Target, the Fe-S assembly protein IscX from Telmatospirillum: MNWDDYEGLGRALHEANPDVNHLTVADADLVRLVSALPGFADARIRPDATSLTAVRFAWVAAAEGDDDGSPYDGSA

Starting design, a 75-residue minibinder: SRELRQAFEELRKYASDEFVQFAEKFYRRLMEKIRREAGKAGESEEALRRALNQATDDFIEMLLRVIEEKKRKLQ

Predicted starting complex, target first:
Amino acid sequence: MNWDDYEGLGRALHEANPDVNHLTVADADLVRLVSALPGFADARIRPDATSLTAVRFAWVAAAEGDDDGSPYDGSA
Amino acid sequence: SRELRQAFEELRKYASDEFVQFAEKFYRRLMEKIRREAGKAGESEEALRRALNQATDDFIEMLLRVIEEKKRKLQ
């Protein structure tokens, strides 16, 4: 996995850190947690803002247990 | 919000349709999660509104950082 595999990273972050509040994680802590994941390998020391933001998006999606669509009908 | 709509319009100029759709999905899930948690905690309508507004502002800031990065890479 590298910084471009944000969907895989999001799932791995959720699985490794189920108790971490993914909405409040600082950028530096997010980078640290990704870098500690088993199977993560990227020559880039620091991700670009687009990659980091995509990973954050994917972690929230994984933590919600959601598929690809809108969970729109769940609200009442 | 009008500010959020403007951020998405700017994002579309520099990011792929795929990334924009992912950002839209993330924002919807973020708003829904905040509403669900506020409901569980029994928070007031005012507290919920504040939390939604803060999360929206934070999200806009994330988008602006992505936009600025993409602009910089074009130079």
């Amino acid at each position: 996995m590298n910084w471009d595999d944000y969907e895989g990273l999001g799932r791995a972050l959720h699985e490794a850190n189920p108790d971490v509040n993914h909405l409040t994680v600082a950028d530096a802590d997010l980078v640290r947690l990704v870098s500690a994941l088993p199977g993560f390998a990227d020559a880039r020391i620091r991700p670009d803002a687009t990659s980091l933001t995509a990973v954050r998006f994917a972690w929230v999606a994984a933590a919600e247990g959601d598929d690809d669509g809108s969970p729109y009908d769940g609200s009442a | 919000s009008r500010e959020l709509r403007q951020a998405f319009e700017e994002l579309r100029k520099y990011a792929s349709d795929e990334f924009v759709q992912f950002a839209e999905k993330f924002y919807r899930r973020l708003m829904e999660k905040i509403r669900r948690e506020a409901g569980k905690a029994g928070e007031s309508e005012e507290a919920l509104r504040r939390a939604l507004n803060q999360a929206t502002d934070d999200f806009i800031e994330m988008l602006l950082r992505v936009i600025e990065e993409k602009k910089r890479k074009l130079q």

The site centres on the target helix bearing Thr50, Thr53, Ala54, Arg56, Phe57 and Val60, with acidic Asp48 at one end and Glu64 and Asp66 at the other. Flanking it are the target's Tyr6 and Glu7 and a loop carrying Asn21, Leu23 and Thr24. The binder lays its second and third helices across this surface. All structures and binding outcomes here come from prediction, not measurement. Each mutant is made from, and compared with, the best design so far, called the template.

## Mutant 1: R28K

Binder Arg28, on helix 2, makes no consistent contact with the target. Were the binder to take on R28K, predicted binding would be about the same. Lysine finds no steady partner either and keeps the charge, which probably explains the indifference. The template stands.

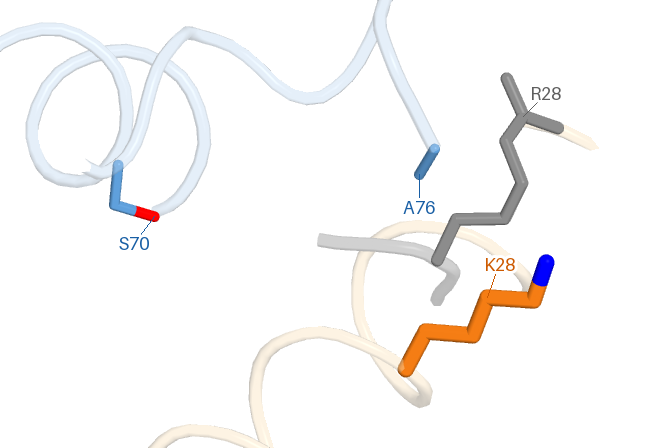
R28K near target Ser70 and Ala76, with the old side chain gray, the new one orange and target residues blue. Here and below, any dashes link polar atoms that lie close in one sampled model; only those that persist from model to model count as bonds in the text.

## Mutant 2: F59W

Binder Phe59, on helix 3, rests against target Phe57. The F59W variant is predicted to engage the target far less strongly than the template. No reliable binding mode emerges; the larger indole may not fit where the phenyl ring sits.

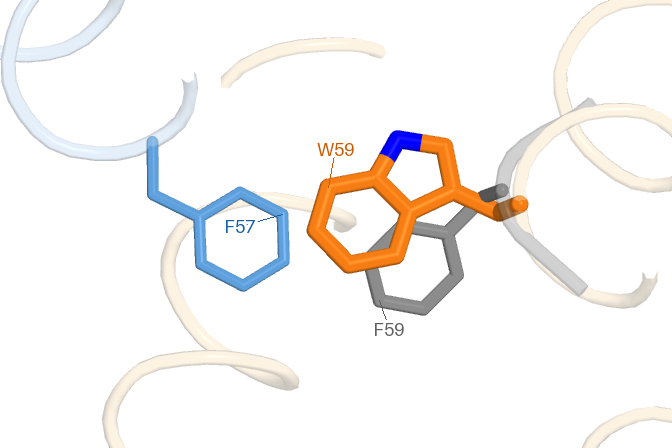
F59W overlaid on the template's pose, beside target Phe57.

## Mutant 3: K33Y

Binder Lys33, on helix 2, touches target Leu23. With K33Y, the modelled binder holds the target far more firmly, and this becomes the template. Tyrosine keeps that contact, reaches target Thr24 and hydrogen-bonds to target Asn21, while binder Arg29 also settles against target Leu23. A ring with a polar tip seems to suit this partly hydrophobic loop better than a flexible cation.

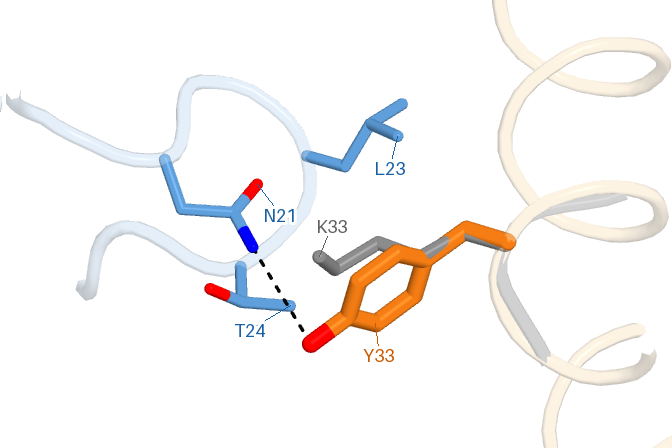
K33Y with target Asn21, Leu23 and Thr24, the old binder laid onto the new pose.

## Mutant 4: K25F

Binder Lys25, on helix 2, only grazes target Val60, Ala61 and Glu64. For K25F, predicted affinity worsens sharply, and the complex cannot be placed with confidence. Such slight contacts do not explain so large a loss.

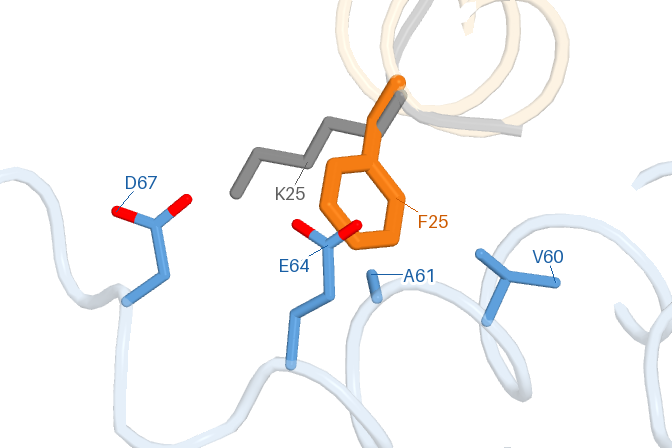
K25F overlaid on the template's pose, near target Val60, Ala61, Glu64 and Asp67.

## Mutant 5: V66A

Binder Val66, on helix 3, sits against target Thr50 and Thr53. In the V66A variant, computed binding is far weaker than in the template, with no dependable pose. Alanine is probably too short to cover the threonine methyl groups.

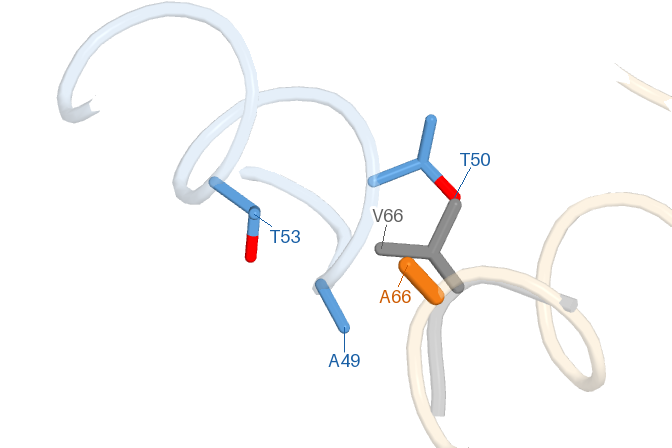
V66A overlaid on the template's pose, with target Ala49, Thr50 and Thr53.

## Mutant 6: F26L/M62E/V66Q/E69H

On helix 2, binder Phe26 contacts target Leu23, Arg56, Phe57 and Val60. On helix 3, binder Met62 and Val66 together cover target Thr50, Thr53, Arg56 and Phe57, and binder Glu69 hydrogen-bonds to target Thr50 and the Ala49–Thr50 backbone. Under F26L/M62E/V66Q/E69H, predicted affinity drops steeply, leaving no trustworthy pose. Reduced packing, buried polar groups and lost hydrogen bonds could each contribute, but cannot be separated here.

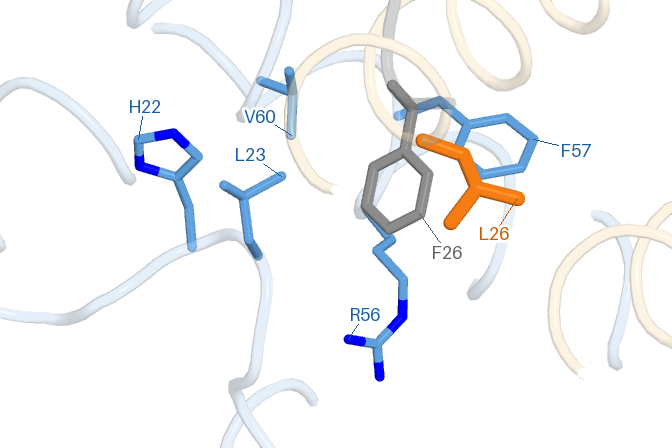
F26L overlaid on the template's pose, among target Leu23, Arg56, Phe57 and Val60.

## Mutant 7: K70H

Binder Lys70, on helix 3, brushes target Thr50. Were the binder to adopt K70H, expected binding would hardly change. Histidine lies more closely against that threonine, apparently adding little, so the template keeps lysine.

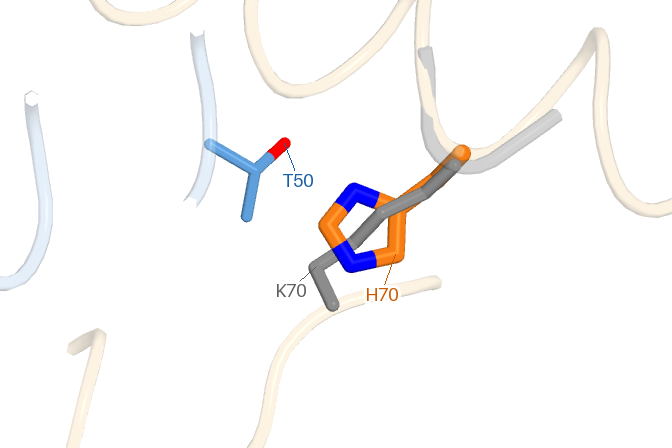
K70H beside target Thr50.

## Mutant 8: L63K

Binder Leu63, on helix 3, leans on target Phe57. The L63K variant engages the target far more weakly in the prediction, and no convincing complex forms. The likely cost is putting a charge into the hydrophobic cluster around that ring.

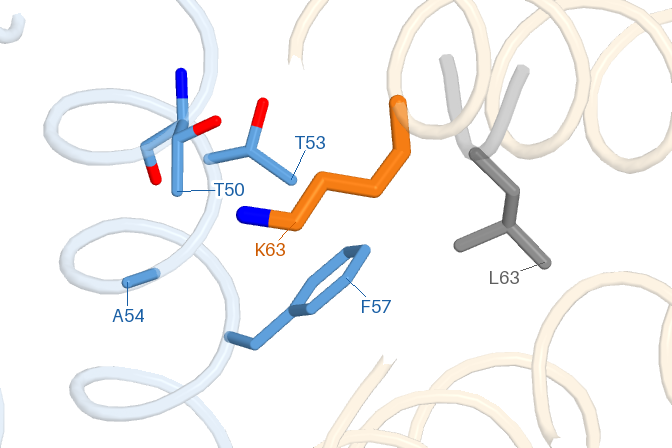
L63K overlaid on the template's pose, with target Thr50, Thr53, Ala54 and Phe57.

## Mutant 9: F22L

Binder Phe22, on helix 2, spreads over target Tyr6, Glu7, Phe57, Ala58 and Ala61. With F22L, the binder is predicted to hold much more firmly, and the mutation joins the template. Leucine touches only target Tyr6 and Phe57, so the contacts alone do not explain the gain. Perhaps the smaller side chain lets the helix seat more comfortably.

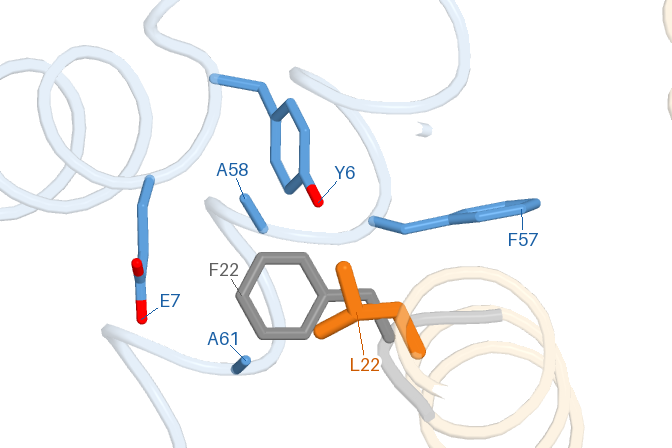
F22L with target Tyr6, Glu7, Phe57, Ala58 and Ala61.

## Mutant 10: E18R

Binder Glu18, on helix 2, has no regular partner on the target. For E18R, computed affinity is roughly maintained. Arginine forms a salt bridge with target Glu7, but such pairs often gain little when exposed to water, as this one may be. The template is unchanged.

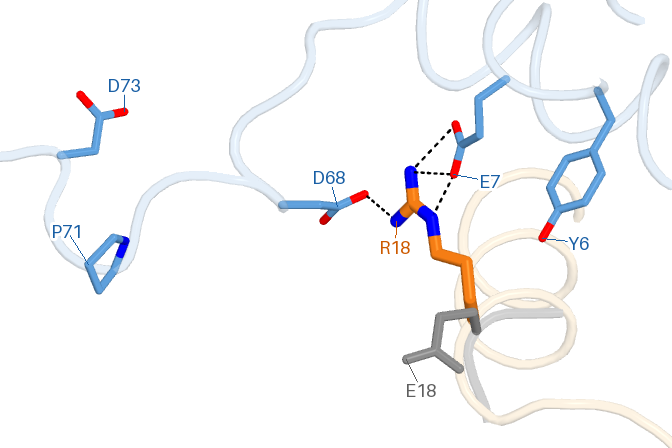
E18R near target Tyr6, Glu7 and Asp68.

## Mutant 11: E18R/K25F/F26Y/R29K

Along helix 2, binder Glu18 is unengaged, binder Lys25 and Arg29 both form salt bridges with target Glu64, and binder Phe26 lies between target Leu23 and the central helix. In the E18R/K25F/F26Y/R29K variant, predicted binding is stronger than in the template, and all four mutations are carried forward.

Binder Arg18 pairs with target Glu7 and Asp66, and binder Phe25 covers target Val60, Ala61, Glu64 and Asp66. Binder Tyr26 adds a hydrogen bond to the backbone of target Leu23, while binder Lys29 touches target Val60 and Glu64 without a salt bridge. No single mutation can take the credit. K25F fares badly alone in mutant 4, so its effect seems to depend on its neighbours, which now include binder Leu22.

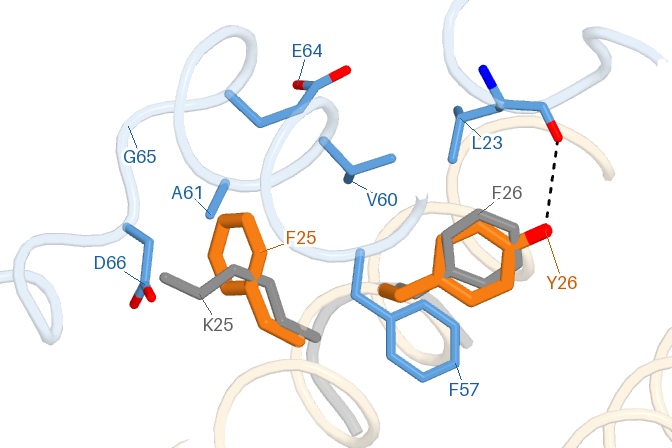
F26Y and K25F with target Leu23, Phe57, Val60, Ala61, Glu64 and Asp66.

## Mutant 12: R18Y/F25A/Y26R/K70E

Binder Arg18, Phe25 and Tyr26 make the contacts just described, and binder Lys70 skims target Thr50. Under R18Y/F25A/Y26R/K70E, modelled affinity falls a long way. Binder Tyr18 and Glu70 hydrogen-bond to target Glu7 and Thr50 respectively, but binder Ala25 loses steady contact. Binder Arg26 keeps the backbone hydrogen bond while bringing its charge near target Arg56. The pose shifts, parting binder Leu30 from target Leu23 and binder Met62 from target Arg56. Repulsion between the arginines is a plausible contributor, though it is not isolated.

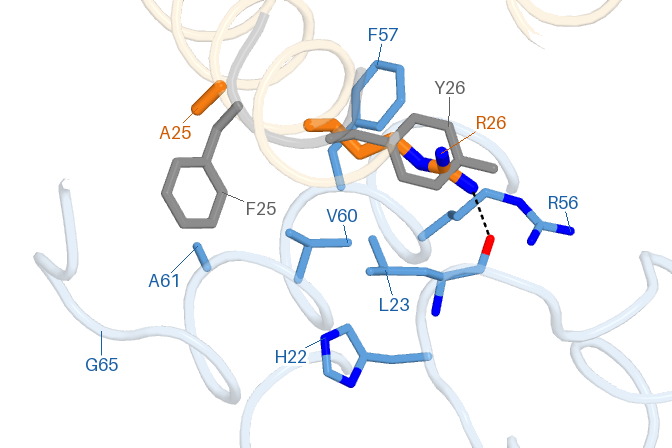
Y26R and F25A with target Leu23, Arg56, Phe57, Val60 and Ala61.

## Mutant 13: F25I

Binder Phe25 lies over target Val60, Ala61, Glu64 and Asp66. Were the binder to carry F25I, predicted binding would stay much the same. Isoleucine retains only target Asp66, while binder Leu22 picks up target Ala58. The ring's broad coverage looks dispensable, though the template keeps it.

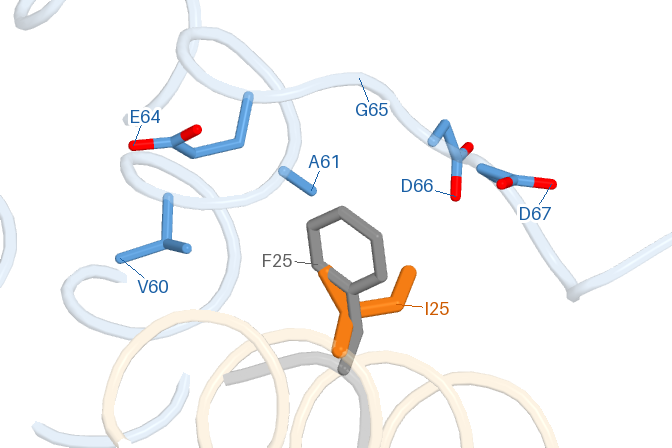
F25I with target Val60, Ala61, Glu64 and Asp66.

## Mutant 14: Y26F

Binder Tyr26 hydrogen-bonds to the backbone of target Leu23. The Y26F variant is computed to engage the target about as strongly as the template, which stays. Phenylalanine loses that bond but still meets target Leu23, Arg56, Phe57 and Val60, suggesting that the ring matters more than the hydroxyl.

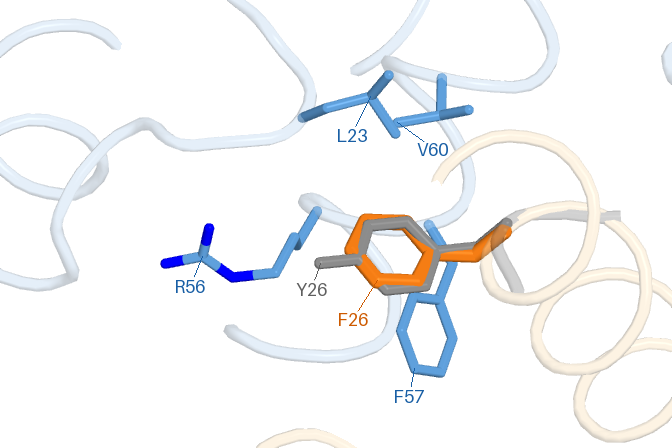
Y26F among target Leu23, Arg56, Phe57 and Val60.

## Mutant 15: F19Y/F25M/M62Y/E69K

Binder Phe19, on helix 2, and binder Met62 both contact target Thr53 and Phe57. Binder Phe25 covers the region around target Ala61, and binder Glu69 bonds to the target's Ala49–Thr50 backbone. With F19Y/F25M/M62Y/E69K, the binder's predicted hold is far weaker.

Binder Tyr19 loses target Thr53, binder Met25 meets target Ala61, Asp66 and Asp67, and binder Tyr62 makes only glancing contact. Binder Lys69 forms none of the glutamate's hydrogen bonds, and binder Leu22 leaves target Phe57. Looser central packing and the missing bonds probably outweigh any benefit of a positive charge near target Asp48, but individual effects are unresolved.

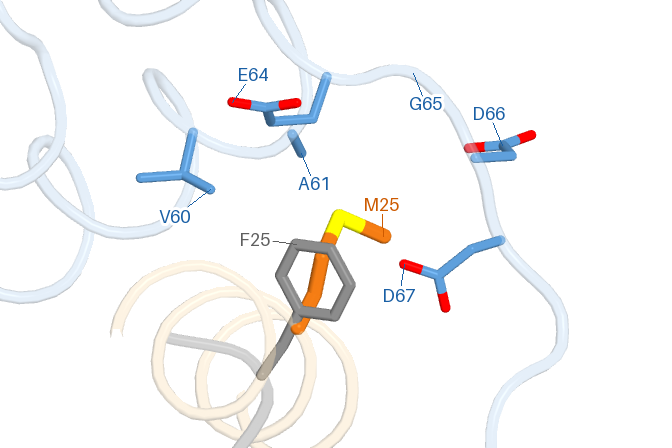
F25M with target Val60, Ala61, Glu64, Asp66 and Asp67.

## Mutant 16: L30F

Binder Leu30, on helix 2, touches target Leu23. For L30F, expected affinity holds about level. Phenylalanine meets the same residue and nothing new, so there appears to be room for bulk but no reward. The template keeps leucine.

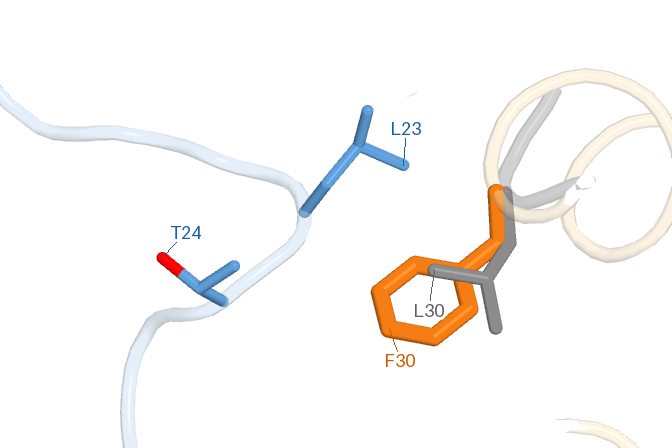
L30F beside target Leu23 and Thr24.

## Mutant 17: F25N

Binder Phe25 spans target Val60, Ala61, Glu64 and Asp66. In the F25N variant, modelled binding is about as strong as in the template, which is retained. Asparagine trades that packing for a hydrogen bond to the backbone of target Gly65, and binder Tyr33 slips off target Thr24. This position seems able to accept either polar or nonpolar contact.

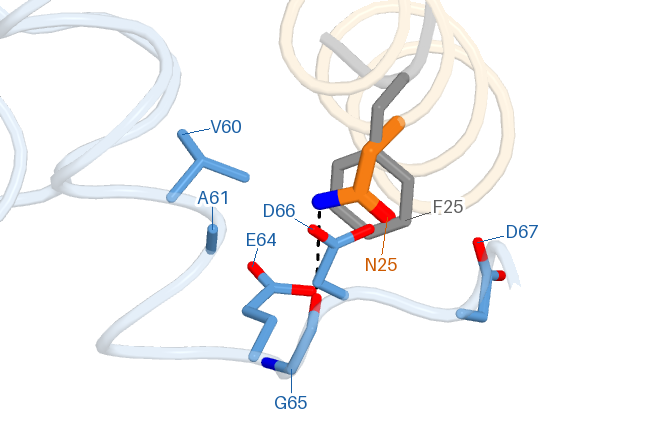
F25N with target Val60, Ala61, Glu64, Gly65 and Asp66.

## Mutant 18: A23V

Binder Ala23, on helix 2, sits against target Phe57. Under A23V, predicted affinity moves sharply downward. Valine still touches the ring, but binder Phe19, Leu22 and Leu30 lose target Thr53, Phe57 and Leu23 respectively. The extra methyl groups probably wedge the surfaces apart.

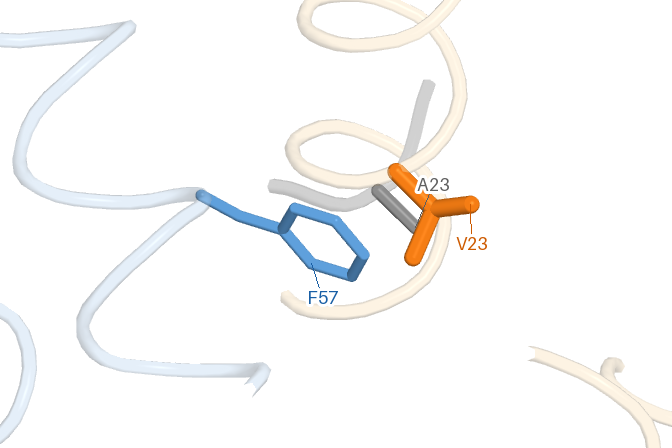
A23V against target Phe57.

## What the target wants

The best design overall is mutant 11, which carries E18R/F22L/K25F/F26Y/R29K/K33Y relative to the start. It is predicted to bind far better than the start, with a confidently modelled interface.

Its sequence: SRELRQAFEELRKYASDRFVQLAEFYYRKLMEYIRREAGKAGESEEALRRALNQATDDFIEMLLRVIEEKKRKLQ

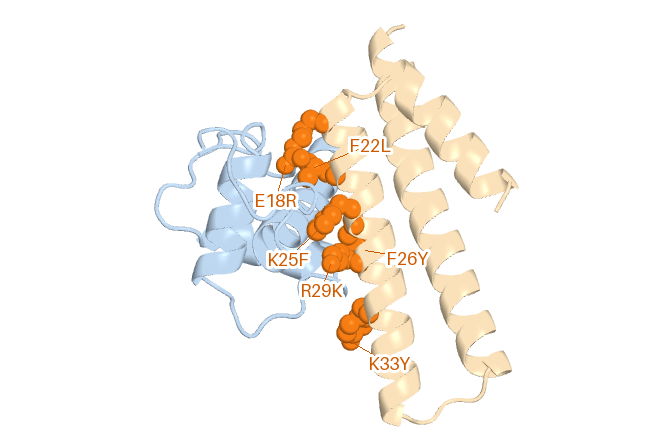
The final complex, with the target pale blue, the binder pale orange and side chains that differ from the start as orange spheres.

The predictions favor a closely fitted hydrophobic pocket around target Phe57, built from binder Phe19, Leu22, Ala23, Phe59, Met62, Leu63 and either phenylalanine or tyrosine at 26. Size counts here: leucine outperforms phenylalanine at binder position 22, while valine at 23, tryptophan at 59 and lysine at 63 are all best avoided.

Around the pocket, they favor binder Tyr33 against the target's Leu23 loop and binder Val66 over target Thr50 and Thr53. Keeping binder Glu69 for its hydrogen bonds and avoiding a positive charge near target Arg56 also look prudent, although that evidence comes only from combined mutations. Binder positions 18, 28, 30 and 70 tolerate the single substitutions tried, and 25 accepts phenylalanine, isoleucine or asparagine in the final background. An extra salt bridge or hydrogen bond does not by itself ensure better predicted binding, so preserving the fit around target Phe57 comes first.